User: How can a nanobody grip a site where greasy side chains lie among charged ones and exposed backbone? The target is a DUF397 domain-containing protein from Nocardia.

Target: MMFTGPRRAGRRTSTYSDHGNGCVAVDFLSDSTGSHTALIEVTDTKLTDSPAILFTPAQWSAWQDEVASNELTNTNGCVNVTAAEGTWRVDAVDGTATFLFNETEWRAFRKGVLDNEFAANVAFATS

Starting nanobody: EVQLVESGGGLVQAGGSLRLSCVASGITDDTYILAWYRQPPGNERDWVATIALELLYYADSVKGRFTVSRDNAKNTLYLQMNSLEPEDTATYYCWDQVNQIWGQGTLVTVSS

Modelled complex:
Amino acid sequence: MMFTGPRRAGRRTSTYSDHGNGCVAVDFLSDSTGSHTALIEVTDTKLTDSPAILFTPAQWSAWQDEVASNELTNTNGCVNVTAAEGTWRVDAVDGTATFLFNETEWRAFRKGVLDNEFAANVAFATS
Amino acid sequence: EVQLVESGGGLVQAGGSLRLSCVASGITDDTYILAWYRQPPGNERDWVATIALELLYYADSVKGRFTVSRDNAKNTLYLQMNSLEPEDTATYYCWDQVNQIWGQGTLVTVSS
């Protein structure tokens, strides 16, 4: 079997996520060769047919650093996060999506980031 | 260094079709997230469609009517617009997310 299109490493959520709540979902995509991660796709599991926020690897690395530091400087180039009154609002800077997460959902995502669960150096299926 | 030039806009009757082109020059490695946006007269710029690694993403308002595609040999992004409605009237822009560069736009007017 030959692959002629982009490859997905598989949608994942933080191991700290609660099954009963929404989650930040992350997938890694490569071109047809599967040699490296070319982009990162973020969706919200509580939304039917969730829109996707697409990150370059550089943007993804920068955003994970912001999430880990909890300083939310919004300099990653892909999303702006606003935290107020127990809600983390994630706005794609290109206007493609807005996600709203409560404290439980956000904390689970941040713990996953701190444990390096979303590092983009993933393997892609070759056949 | 990256430049985007849109073309193909014009006046079209409701129900008609139009194909927009966006020629990208100066593209470097991994320029692979390209999108169409539109700005209706007097309104904010709205996302229309994105192509990323040959994956296709569409705003709900255009699903089933518009198709985005890319010709890598010509470094050209296309937007095929079918079943046009007066609400599709806008200046259409292409956008390169990796380089964060906009084109200058091409006007589409859909008459009833």

Expert: It has to cover nonpolar surface while giving partners to the polar groups it buries. All structures and binding outcomes here are computed, not measured. Numbering is sequential, not an antibody scheme.

User: Is Leu53 to Lys, in the binder's CDR2, an improvement over the starting design?

Expert: No, it's predicted to be a big step backward. Leu53 nestles against target Pro6, Leu29, Ser30, Ala38 and Leu39, whereas the lysine variant finds no reliable placement. This largely nonpolar patch probably resists a charge.

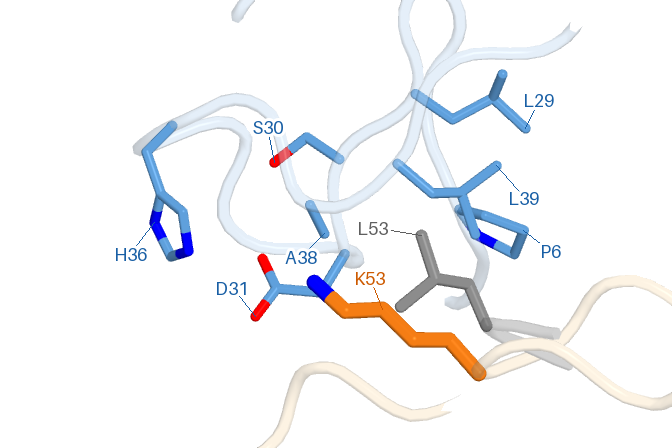
Leu53 to Lys, overlaid on the earlier pose, with the old side chain gray, the new orange, and target residues including Pro6, Leu29 and Leu39 blue. Each close-up shows one of several predicted models, with close polar atoms joined by dashes; the description keeps to bonds found in a majority of the models.

User: Trp95 to Tyr in CDR3: good idea or bad idea?

Expert: Neither, really. Predicted binding holds steady. Trp95 has no consistent target contact, tyrosine only grazes target Asp94, and binder Tyr32 leaves target Ala38. The starting design remains the current lead.

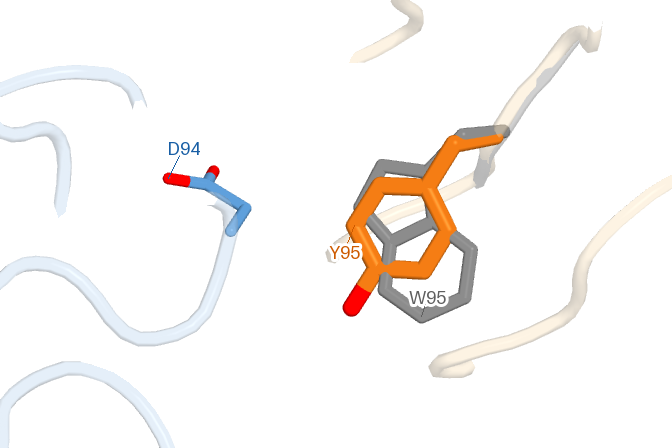
Trp95 to Tyr, with target Asp94.

User: Is Leu55 to Arg in CDR2 an upgrade or a downgrade?

Expert: A large predicted downgrade. Leu55 rests on target Pro6, and with arginine no dependable complex emerges. A charged group seems a poor partner for that hydrocarbon ring.

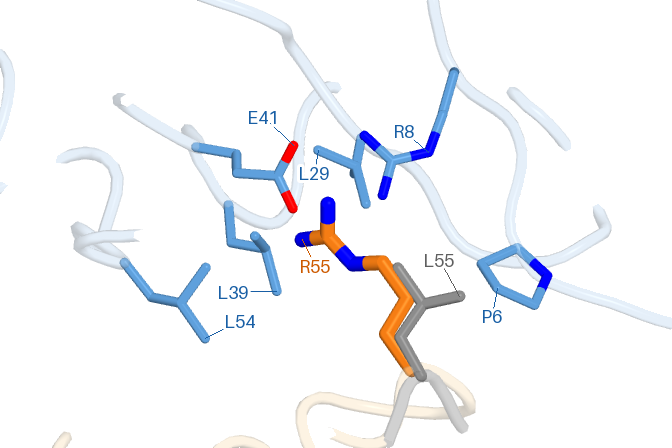
Leu55 to Arg, overlaid on the earlier pose, with target Pro6, Arg8 and Leu29.

User: Does Ile33 to Met in CDR1 improve on the current lead?

Expert: Yes, a large predicted improvement, and it is carried forward. Isoleucine touches target Leu54, while methionine also reaches target Leu39. Its longer, flexible chain plausibly fits across these strand residues, outweighing the loss of binder Tyr37's hydrogen bond to the target's Asp94 backbone.

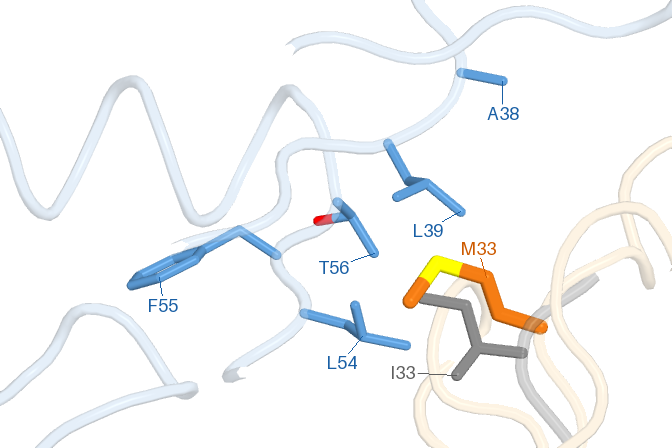
Ile33 to Met, with target Leu39 and Leu54.

User: Tyr32 to Glu in CDR1: good idea or bad?

Expert: Bad idea; predicted binding drops sharply. Tyr32 lies against target Ala38 and hydrogen-bonds to its backbone, but the glutamate variant has no convincing fit. A carboxylate may be costly beside this nonpolar residue.

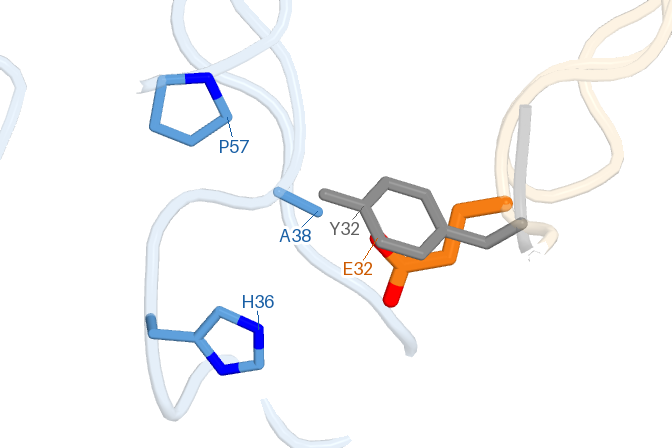
Tyr32 to Glu, with target His36, Ala38 and Pro57.

User: Is Leu53 to Met an upgrade or a downgrade?

Expert: A steep downgrade in modelled binding. Methionine keeps leucine's contacts with target Ser30, Asp31 and Leu39 but loses Pro6, Leu29 and Ala38. Leucine's branched shape apparently matters as well as its greasiness.

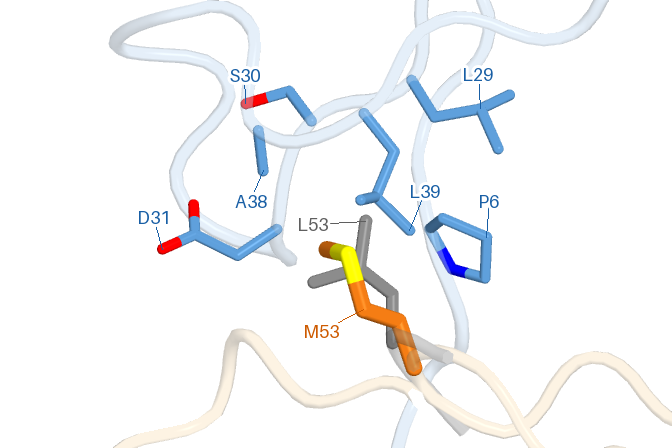
Leu53 to Met, with target Leu29, Ser30, Asp31 and Leu39.

User: Is Gln97 to Arg in CDR3 an improvement?

Expert: Yes, a predicted improvement, giving a new current lead. Arginine preserves glutamine's hydrogen bonds to target Gln59 and the target's Leu54 backbone, and adds a salt bridge to target Asp94, the likely source of the gain. Elsewhere, binder Tyr37 regains its hydrogen bond, and binder Tyr32 shifts from target Ala38 to Leu39.

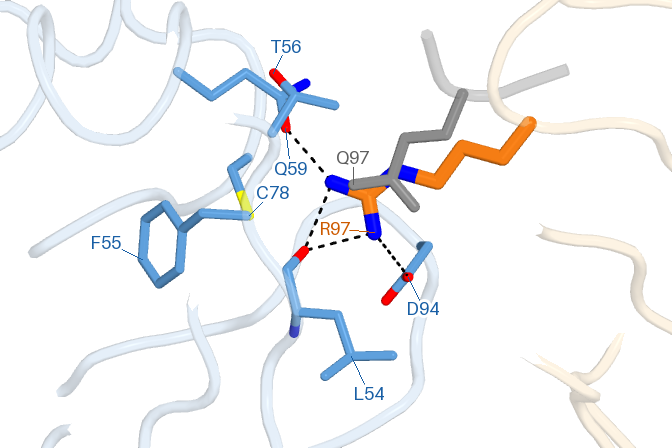
Gln97 to Arg, with target Leu54, Gln59 and Asp94.

User: Tyr32 to Leu with Glu54 to Tyr in CDR2: good idea or bad?

Expert: Bad idea; computed binding drops. Position 32 loses target Leu39, and binder position 54 trades target Pro6 for Phe3 and Gly5. Binder Leu53 gains target Pro6 but slips off Leu29 and Asp31. Neither substitution can be blamed alone.

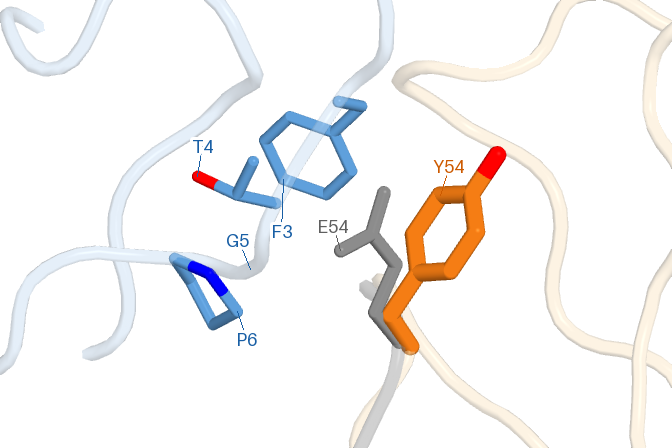
Glu54 to Tyr, with target Phe3, Gly5 and Pro6.

User: Arg97 to Lys: upgrade or downgrade?

Expert: Neither; a predicted sideways move, so arginine stays. Lysine retains the bonds to target Asp94 and the target's Leu54 backbone while losing Gln59. That suggests positive charge matters more than the missing hydrogen bond, though binder Tyr32's renewed hold on target Ala38 may compensate.

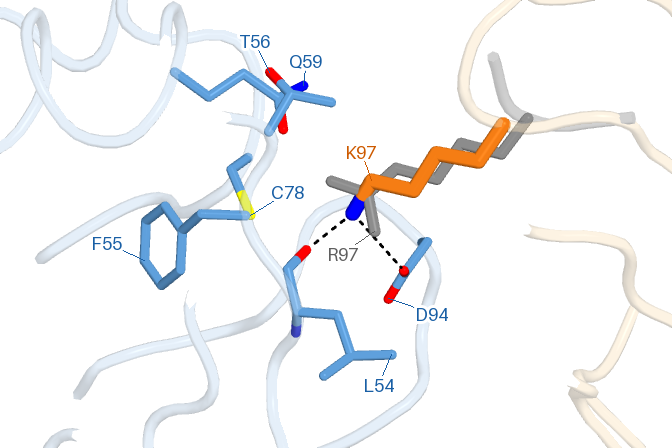
Arg97 to Lys, with target Leu54, Gln59 and Asp94.

User: Is Tyr32 to Asn with Leu53 to Ala an improvement?

Expert: No, a long step backward in the predictions. Both original residues touch target Leu39, with Leu53 also covering the surrounding patch, and the variant cannot be placed with confidence. Smaller side chains probably cover too little, though their effects aren't separated.

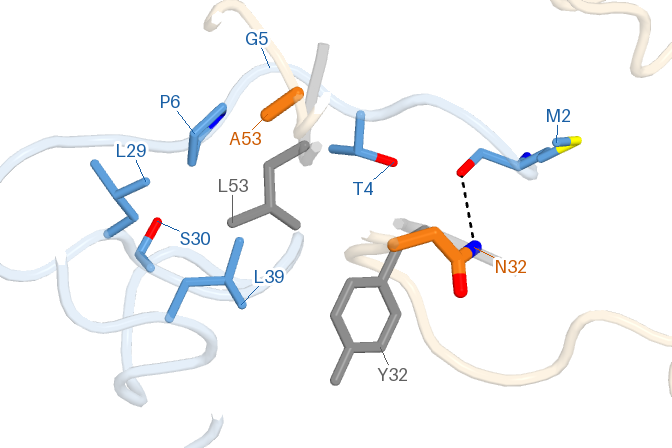
Leu53 to Ala and Tyr32 to Asn, with target Pro6, Leu29 and Leu39.

User: Met33 to Trp: good idea or bad?

Expert: Bad idea; expected affinity falls. Tryptophan keeps target Leu39 and Leu54 and adds Thr56, but binder Tyr32 loses target Leu39, and binder Leu53 loses target Leu29 and Asp31 while gaining Pro6. The rigid ring may displace its neighbours.

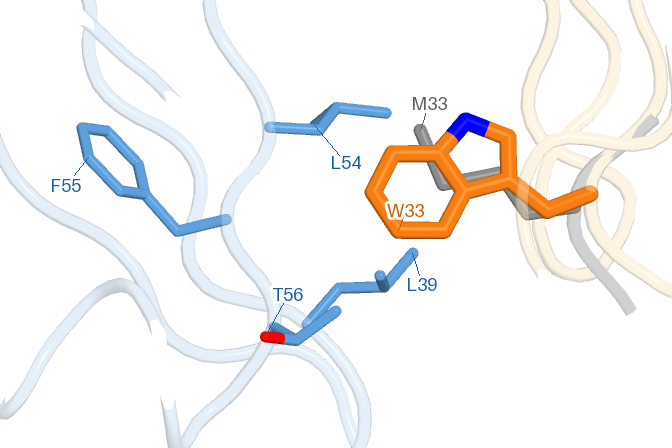
Met33 to Trp, with target Leu39, Leu54 and Thr56.

User: Is Tyr32 to Arg with Leu53 to Thr an upgrade or a downgrade?

Expert: A severe predicted downgrade. The packing around target Leu29 and Leu39 gives way to an uncertain arrangement. Losing leucine could explain it, as in earlier rounds, but arginine may contribute.

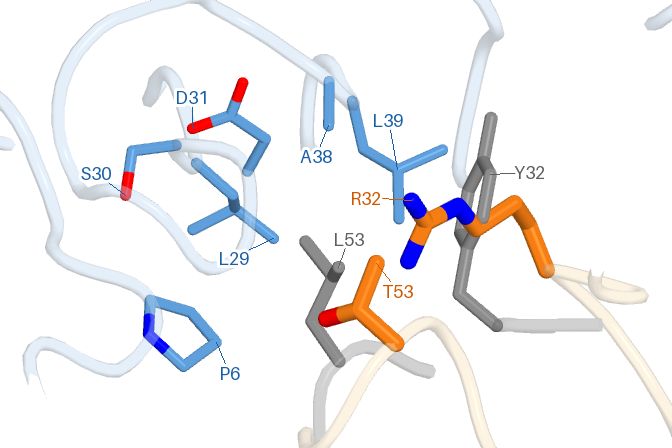
Leu53 to Thr and Tyr32 to Arg, with target Leu29, Asp31 and Leu39.

User: Does Leu53 to Arg improve on the current lead?

Expert: No, predicted binding is far weaker, and no trustworthy pose remains. Although leucine's contacts include the acidic target Asp31, the patch seems too nonpolar for arginine, as it does for lysine.

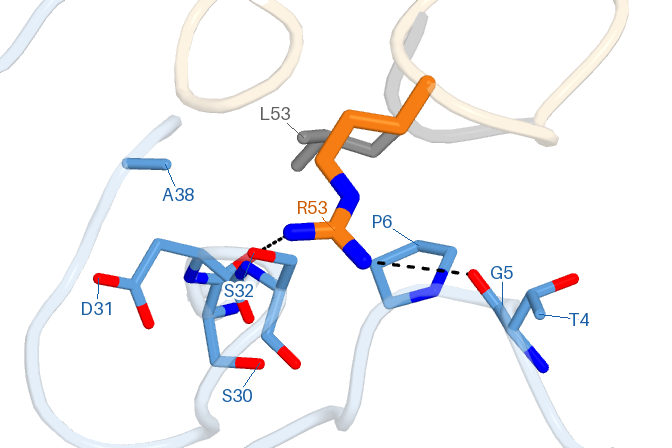
Leu53 to Arg, with target Pro6, Ser30 and Asp31.

User: Arg97 to Glu: good idea or bad?

Expert: Bad idea; modelled binding plunges. Glutamate still hydrogen-bonds to target Gln59 but loses the target's Leu54 backbone and the Asp94 salt bridge. The reversed charge probably repels that aspartate, which binder Trp95 also stops touching.

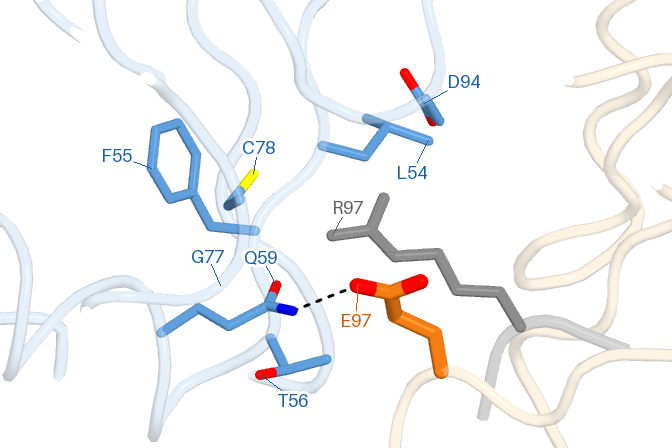
Arg97 to Glu, with target Leu54, Gln59 and Asp94.

User: Met33 to Ile with Tyr57 to Arg in CDR2: upgrade or downgrade?

Expert: A large computed downgrade. Isoleucine keeps target Leu39 but loses Leu54. Tyr57 hydrogen-bonds to target Glu41 and leans on target Ala52 and Leu54; arginine instead forms a salt bridge with Glu41 but sits near the target's positive Arg8. Both substitutions may hurt.

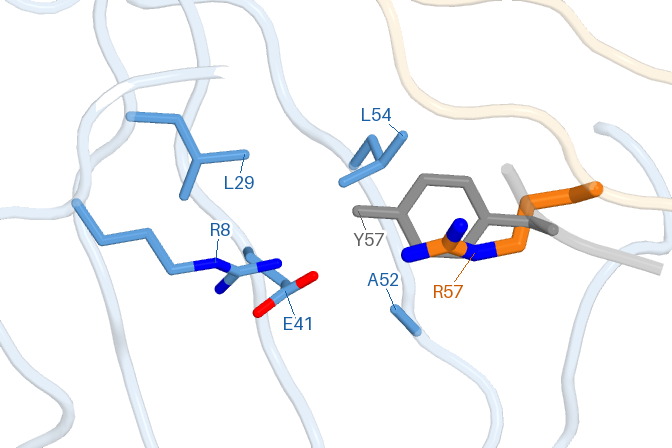
Tyr57 to Arg, with target Arg8, Glu41 and Leu54.

User: Is Tyr57 to Arg with Gln100 to Asn in CDR3 an improvement?

Expert: No, a major predicted step backward. Arginine holds none of tyrosine's contacts, and binder Arg97 loses target Gln59. Position 100 has no lasting contact before or after, so suspicion falls on position 57, though this round doesn't isolate it.

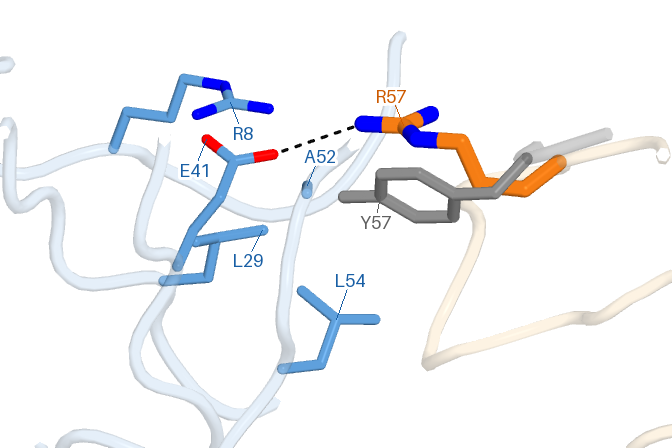
Tyr57 to Arg, with target Glu41, Ala52 and Leu54.

User: Tyr57 to Phe: good idea or bad?

Expert: Bad idea; predicted affinity falls steeply. The ring still meets target Ala52 and Leu54, but without the hydroxyl it cannot bond to target Glu41, which appears to be an important anchor. Binder Leu55 also loses target Pro6, and binder Arg97 loses target Gln59.

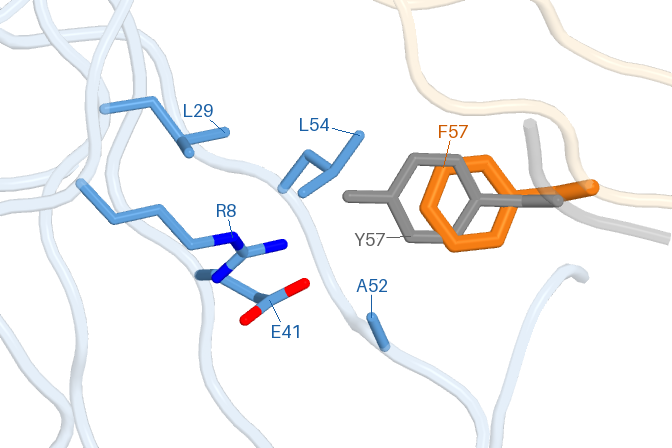
Tyr57 to Phe, with target Glu41, Ala52 and Leu54.

User: Is Tyr32 to Pro with Trp95 to Tyr an upgrade or a downgrade?

Expert: A predicted upgrade, and both are kept. Position 32 gives up target Leu39 and position 95 gives up target Asp94, with neither new residue making a stable contact. Instead, binder Thr31 settles onto target Ala38 and Leu39. Proline may reshape CDR1, but the contacts don't fully explain the gain, and tyrosine's earlier neutral result comes from a different background.

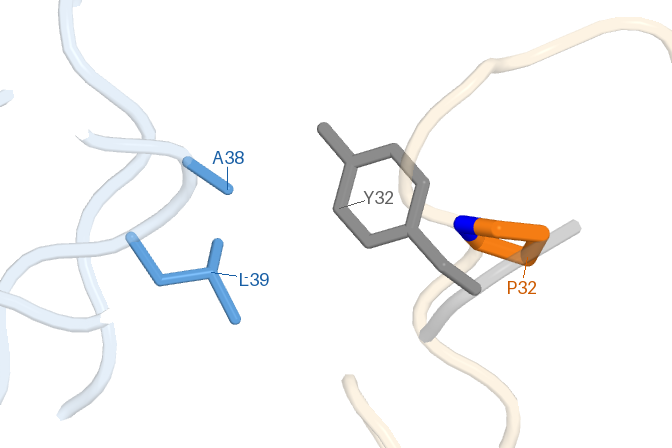
Tyr32 to Pro, with target Ala38 and Leu39.

User: Which design is best overall?

Expert: The one combining Tyr32 to Pro, Ile33 to Met, Trp95 to Tyr and Gln97 to Arg. Its interface is confidently modelled, and it is predicted to bind far better than the start.

Final nanobody: EVQLVESGGGLVQAGGSLRLSCVASGITDDTPMLAWYRQPPGNERDWVATIALELLYYADSVKGRFTVSRDNAKNTLYLQMNSLEPEDTATYYCYDRVNQIWGQGTLVTVSS

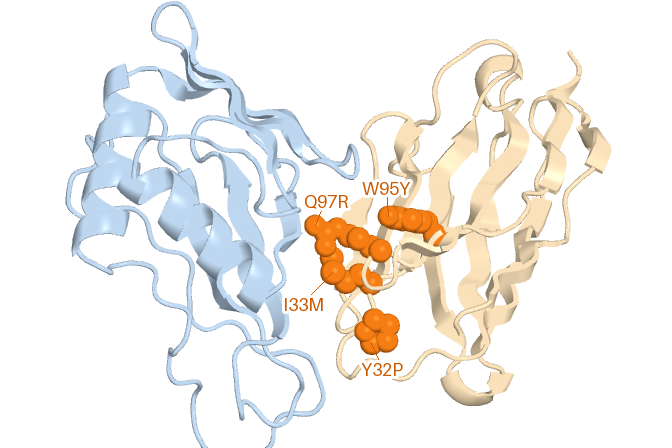
The final complex, with the target pale blue, the binder pale orange and the substituted side chains as orange spheres.

User: What does this target want from a binder?

Expert: The predictions favor well-fitted nonpolar side chains over the target's strands: binder Leu53 on target Leu29, Ala38 and Leu39, binder Met33 across target Leu39 and Leu54, and binder Leu55 on target Pro6 and Leu29. Position 32 need not touch the target when binder Thr31 covers that patch.

For polar anchors, they favor tyrosine at binder position 57, its hydroxyl meeting target Glu41, and arginine or lysine at 97, linking target Asp94 and the target's Leu54 backbone. Framework Tyr37 and Trp47 meet target Asp94 and Thr96 respectively, though no round varies them.

They disfavor positive charge at binder positions 53 and 55, glutamate at 32 or 97, and removing the hydroxyl at 57. Even among greasy residues shape counts, with methionine at 53 and isoleucine or tryptophan at 33 all expected to bind more weakly.